# Substitutions in a minibinder against pregnancy-specific beta-1-glycoprotein 3

The target was an Ig-like C2-type domain of human pregnancy-specific beta-1-glycoprotein 3.

Target sequence: PKPYITINNLNPRENKDVLAFTCEPKSENYTYIWWLNGQSLPVSPRVKRPIENRILILPSVTRNETGPYQCEIQDRYGGIRSYPVTLN

Starting binder: EKLYRALFILVYEDENGELDVDVEELDKVTEEELEVYREKKEKAKEKKKNEGKEVSFIFIPRLLEPDDQ

In silico complex, binder last:
């Protein structure tokens, strides 16, 4: 199935609000990948991927991180990306 | 009966002054179970705050739809 993103706040204040994204559906058979602007999210101390990458947490967000964000689920047959989510 | 999936996110400053997170997810829990767990986490947050640490706590409940269950 096509994955989807949930997010706690589409209108975060720069450098003030914590963002939390989830990638659904939850399955132990899936590997999860996050994309920003069509590119894999860079490794950064600020970017947290708990719960085996299914959750993406930005303790703070900057203006160049508005999106679009996508998550991708992968299984043994391939990967499928969500529809994109863009912050306001 | 309504079931929820919820994230509990504790955001804190580590020893280097950088933000870090503790994340816990509850799945397929009732509203009563959520409230019990939320109170537990609020007490843990207060304990860290009393130790002089800057902390914040984010609670994100989501009501599950039938196809999530």
């Amino acid at each position: 199935p096509k994955p989807y993103i949930t997010i706690n706040n589409l209108n975060p204040r720069e450098n003030k609000d914590v963002l939390a994204f989830t990638c659904e559906p939850k399955s132990e058979n899936y590997t999860y990948i996050w994309w920003l602007n069509g590119q894999s999210l860079p490794v950064s101390p600020r970017v947290k991927r708990p719960i085996e990458n299914r959750i993406l947490i930005l303790p703070s967000v900057t203006r160049n991180e508005t999106g679009p964000y996508q998550c991708e689920i992968q299984d043994r047959y391939g990967g499928i990306r969500s529809y994109p989510v863009t912050l306001n | 009966e309504k079931l929820y999936r919820a994230l509990f996110i504790l955001v804190y400053e580590d020893e280097n002054g950088e933000l870090d997170v503790d994340v816990e997810e509850l799945d397929k829990v009732t509203e009563e179970e959520l409230e019990v767990y939320r109170e537990k986490k609020e007490k843990a947050k207060e304990k860290k705050k009393n130790e002089g640490k800057e902390v914040s706590f984010i609670f994100i409940p989501r009501l599950l739809e039938p196809d999530d269950q």

Every structure and outcome here was computed, and none was measured.

## 1. I60F

When introduced into the starting binder, I60F had essentially no effect on predicted binding. Ile60, on the binder's third strand, had rested against the target's Asn8, and the larger phenylalanine also reached Thr6 and Ile7. Touching more surface was evidently not enough, so the starting design remained the reference, the best so far.

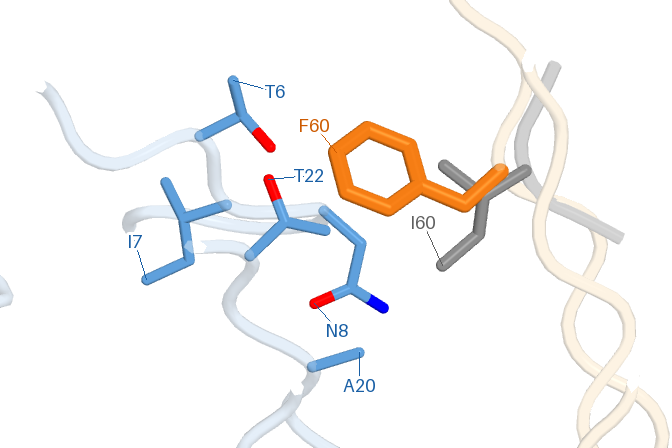
I60F is shown with the old side chain gray, the new one orange, and target residues Thr6, Ile7, Asn8, Ala20 and Thr22 blue. In every panel, a dashed line is a polar contact in that particular model; the discussion ignores those that don't recur across predictions.

## 2. R5H, I9K, V11Q and D20N

For the variant carrying R5H, I9K, V11Q and D20N, predicted binding deteriorated sharply. It could not be placed reliably on the target and was dropped. In the reference, Arg5 and Asp20 had formed salt bridges with the target's Glu24 and Lys48, while Ile9 and Val11 had lain against its Ile57 and Val18. Removing charge pairs while making hydrophobic positions polar may have been too much at once.

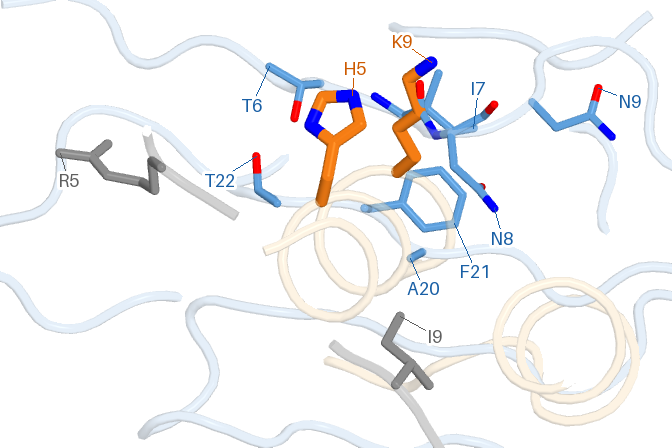
R5H and I9K are laid onto the reference pose, near target residues including Thr6, Asn8, Ala20 and Thr22.

## 3. I60M

Honestly, the I60M mutant looked like an improvement in the predictions, and it became the reference. Methionine kept isoleucine's contact with the target's Asn8 and added Ile7, while the binder's Ile58 also reached Asn8. Since phenylalanine had brought no gain, I would infer that a flexible, unbranched chain fitted this surface better than a rigid ring or a branched chain.

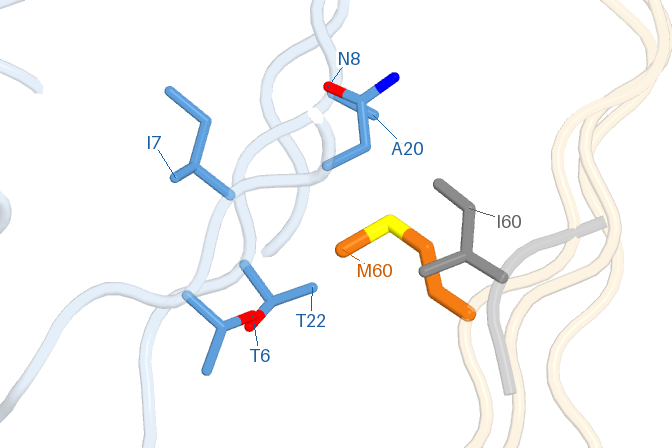
I60M is shown beside target residues Thr6, Ile7, Asn8, Ala20 and Thr22.

## 4. E13F, L19F, E42K and S56T

For E13F, L19F, E42K and S56T together, the model reported improved binding, and all four were carried forward. Glu13, on the first strand, had lacked a lasting partner, whereas Phe13 covered the target's Val18 and Pro59. On the second strand, Phe19 extended leucine's contact with Pro59 to Arg46 and Lys48, although the binder's Asp20 lost its salt bridge to Lys48. Thr56 settled against Val18, which serine had only grazed, and helix position 42 stayed clear of the target.

Aromatic rings pack well against proline and the aliphatic stems of basic residues. That may explain the gain, but no single substitution could take the credit.

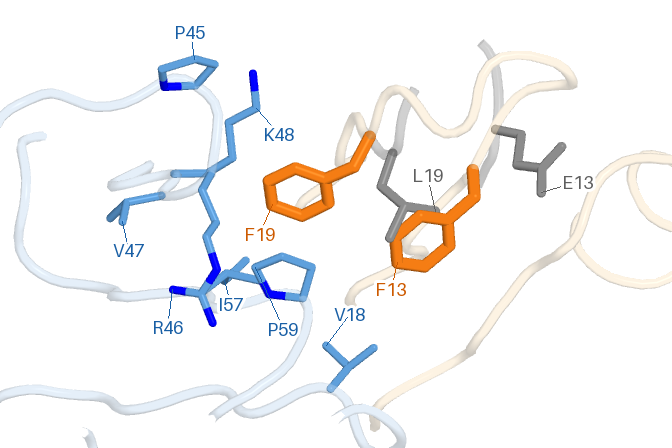
L19F and E13F are shown with target residues including Val18, Arg46, Lys48 and Pro59.

## 5. V23S

With V23S, the binder was predicted to bind much less readily, so valine stayed. On the second strand, Val23 had nestled against the target's Pro50 and Ile51. Serine, smaller and polar, held neither, and the binder shifted, losing contacts from Arg5, Met60 and Arg62 too. This small hydrophobic contact seemed to help position the whole interface.

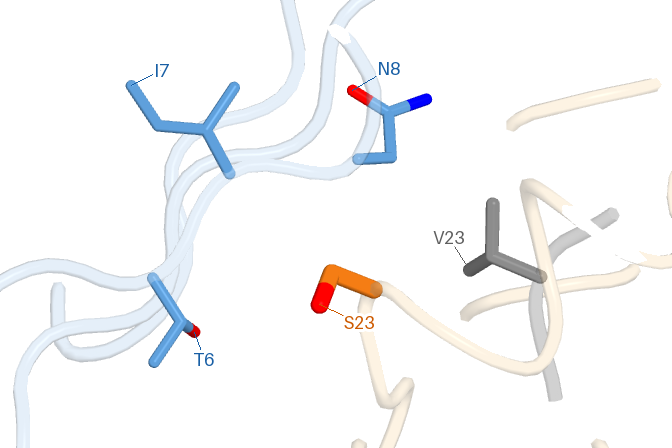
V23S is shown with the old binder laid onto the new pose, near target residues Thr6, Ile7 and Asn8.

## 6. L7H, L34A and P61K

Introduced together, L7H, L34A and P61K improved predicted binding and gave us a new reference. His7, on the first strand, leaned on the target's Ile55 just as leucine had. Positions 34, in the helix, and 61, on the third strand, made no lasting target contact before or after. Elsewhere, the binder's Arg5 gained packing against Glu24 and its Met60 against Thr6, while its Ile9 left Ile57. These changes did not reveal which substitution helped.

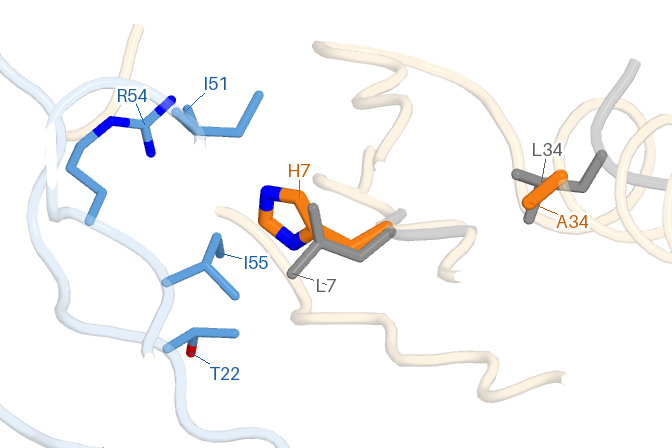
L7H and L34A are shown with target residues Thr22, Ile51, Arg54 and Ile55.

## 7. R5D, F19L and R62N

For the R5D, F19L and R62N variant, binding probably deteriorated a great deal, and the reference stood. The binder's Arg5 and Arg62 had both formed salt bridges with the target's Glu24. Asp5 engaged nothing steadily, and Asn62 offered only hydrogen bonds to Tyr4 and Glu24. Leu19 kept the target's Lys48 and Pro59 but gave up Arg46 and Val47. Lost charge pairing and reduced packing could both have contributed.

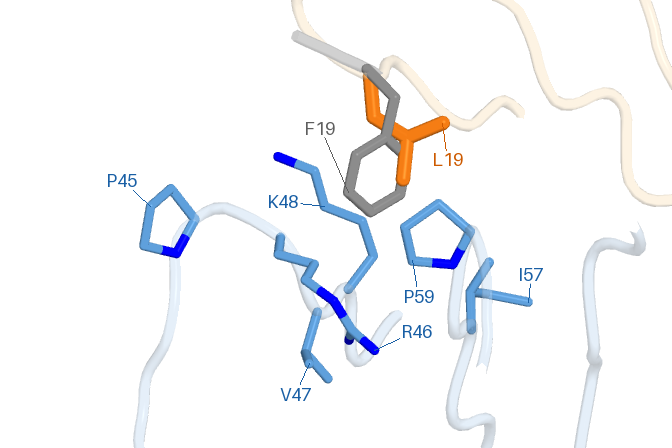
F19L is shown with target residues including Arg46, Val47, Lys48 and Pro59.

## 8. L63E

The L63E mutant looked like an improvement in the model, and we carried it forward. Neither leucine nor glutamate at this third-strand position held a steady contact with the target, so the contacts did not explain the gain.

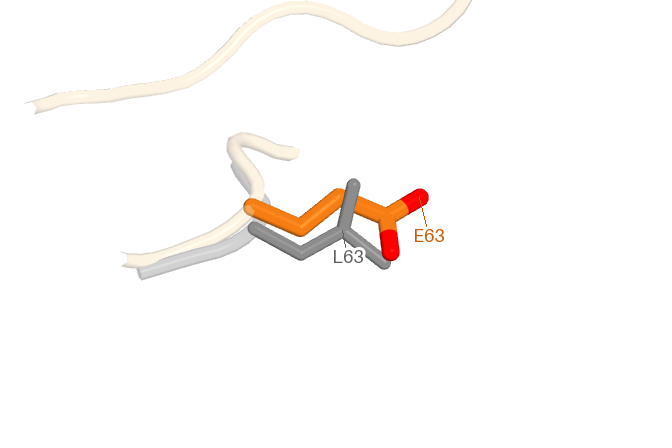
L63E is shown with no target residue close enough to be drawn.

## 9. V11F

The model's verdict on V11F was severely impaired binding, and it was discarded. Val11 had only brushed the target's Val18 and Ile57. Phe11 pressed against Val18 and Pro59, but the binder's Phe13 lost those very partners, and its Phe19 lost Val47. The new ring seemed to compete for surface that was already well covered.

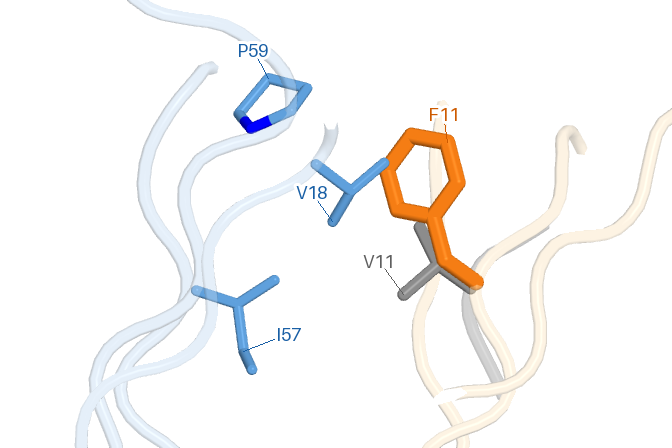
V11F is shown with target residues Val18, Ile57 and Pro59.

## 10. F19W, D20S, E25L and R62N

Carrying F19W, D20S, E25L and R62N, the binder was expected to bind far less readily. No trustworthy pose emerged, and the reference stayed. The substitutions removed Glu25, which had paired with the target's Lys26 and Arg54, and Arg62, which had paired with its Glu24. They also enlarged the well-packed ring at 19 and replaced Asp20, by then scarcely touching the target. The lost salt bridges were plausible culprits, though I could not separate the effects.

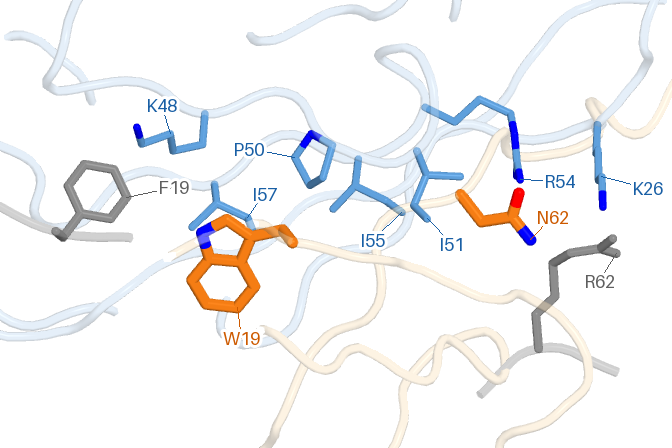
F19W and R62N are laid onto the reference pose, near target residues including Lys26, Lys48, Pro50 and Arg54.

## 11. R5G, F13Y, F19L and I58L

When introduced into the reference, R5G, F13Y, F19L and I58L greatly impaired predicted binding, and none was kept. Gly5 had no side chain to offer the target's Glu24 or Lys26. The more polar Tyr13 left Val18 and only skimmed Pro59. Leu19 gained a backbone hydrogen bond to Lys48 but lost Val47, and Leu58 retained Val18 while losing Asn8 and Ala20. With contacts thinning on all three binder strands, the cost may have been shared.

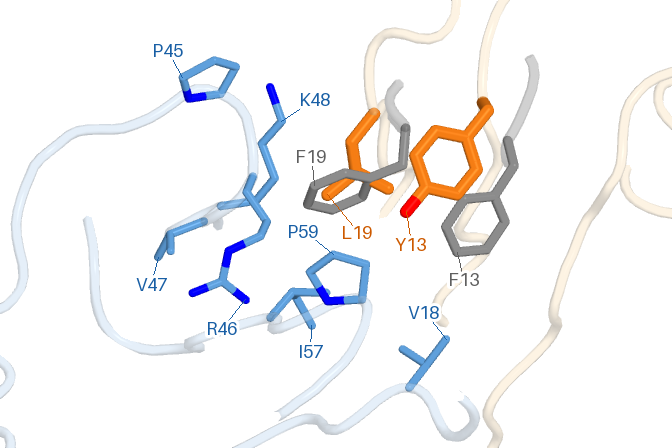
F19L and F13Y are shown with target residues including Val18, Val47, Lys48 and Pro59.

## 12. R62I

For the R62I variant, binding probably deteriorated, so arginine stayed. Isoleucine still touched the target's Glu24 and added Thr6, but it could not form the salt bridge, and the binder's Phe13 also slipped off Val18. This single substitution suggested that positive charge mattered at 62, consistent with both trials containing R62N.

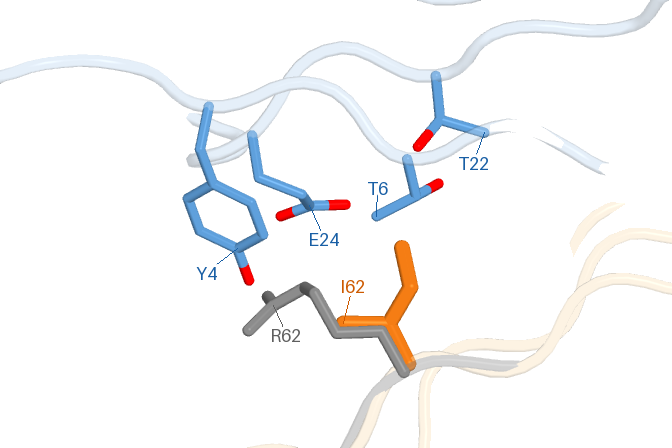
R62I is shown with target residues Tyr4, Thr6, Thr22 and Glu24.

## 13. V11I, F19W and V21Q

Frankly, the V11I, F19W and V21Q mutant looked like a step backward in the predictions, and we set it aside. Ile11 met the target's Val18 and Ile57 more fully than valine had, Trp19 traded Val47 for Ile57, and Gln21 added Pro50 to valine's contacts with Lys48 and Ile57. Broader contact did not account for a loss. Crowding around Ile57, or a polar amide against hydrophobic surface, might have been responsible.

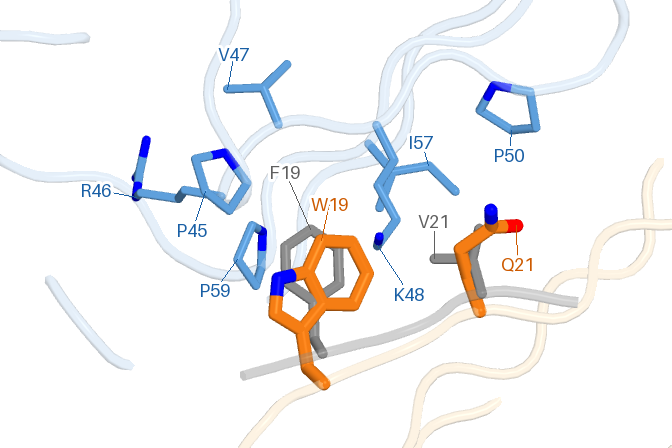
F19W and V21Q are shown with target residues including Val47, Lys48, Pro50 and Ile57.

## 14. V11Q

For V11Q alone, the model reported impaired binding, and valine was retained. Glutamine lay against the target's Val18, which valine had hardly touched. As with V11F, the binder's Phe13 lost Val18 and Pro59, and its Phe19 lost Val47. Every larger residue tried at 11, alone or in combination, had fared worse, suggesting that this position needed to leave room for its neighbors.

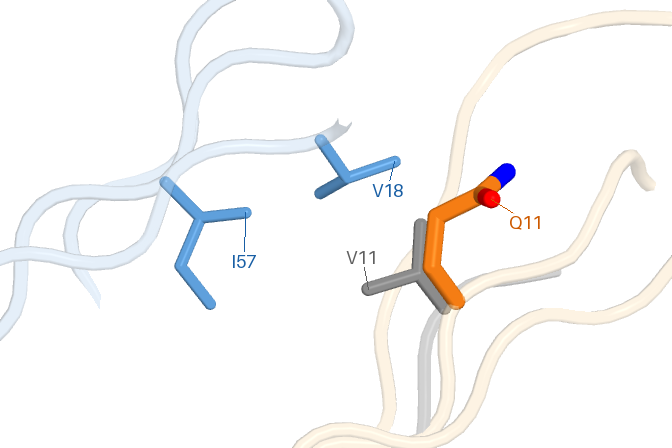
V11Q is shown with target residues Val18 and Ile57.

## 15. R5E, M60I and Q69R

With R5E, M60I and Q69R, the binder was predicted to bind much less readily, leaving the reference unchanged. Glu5 found a salt bridge with the target's Arg54 but faced Glu24, arginine's former partner, with a like charge. Ile60 touched only Asn8, where methionine had by now spanned Thr6, Ile7, Asn8, Ala20 and Thr22. At the binder's tail, Arg69 lost glutamine's hydrogen bonds to the target backbone at Ser27 and Glu28. Each loss could have contributed, and the one at 60 agreed with trial 3.

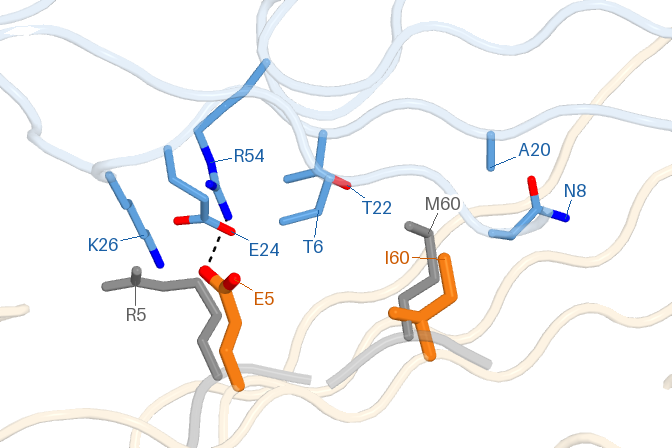
M60I and R5E are shown with target residues including Asn8, Thr22, Glu24 and Arg54.

## 16. T56V

When introduced into the reference, T56V left predicted binding about the same, and threonine stayed. Both of these similarly shaped side chains rested on the target's Val18, so the hydroxyl appeared to matter little.

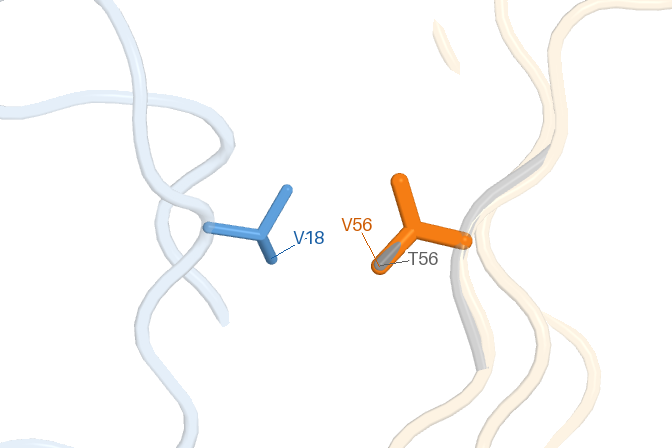
T56V is shown beside the target's Val18.

## The resulting design

The best design overall came from trial 8 and carried L7H, E13F, L19F, L34A, E42K, S56T, I60M, P61K and L63E. Its interface was modelled with confidence, and its predicted binding was far better than the starting binder's.

Final binder: EKLYRAHFILVYFDENGEFDVDVEELDKVTEEEAEVYREKKKKAKEKKKNEGKEVTFIFMKRELEPDDQ

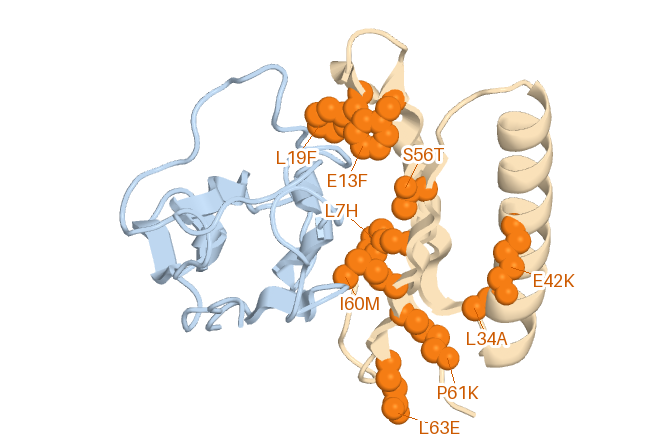
The final complex is shown with the target pale blue, the binder pale orange, and side chains that differ from the start as orange spheres.

## What the predictions favored

The predictions favored hydrophobic packing supported by matched charges. Single substitutions gave the clearest evidence: hydrophobic Val23 against the target's Pro50 and Ile51, flexible Met60 across its strand surface around Ile7 and Thr22, positive Arg62 against its Glu24, and a small residue at binder position 11.

Combined substitutions supported, less directly, phenylalanines at binder positions 13 and 19 around the target's Pro59, and aliphatic Val21 and Ile58 against its Ile57 and Val18, respectively. They also favored keeping the binder's Arg5 opposite Glu24, its Glu25 opposite Lys26 and Arg54, and its Gln69 hydrogen bonding to the target's loop. Position 56 accepted threonine or valine.

The changes to avoid were added bulk at 11, a small polar residue at 23, and loss of the arginines facing the target's Glu24. An extra contact was no guarantee of better predicted binding, especially when it displaced a neighbor.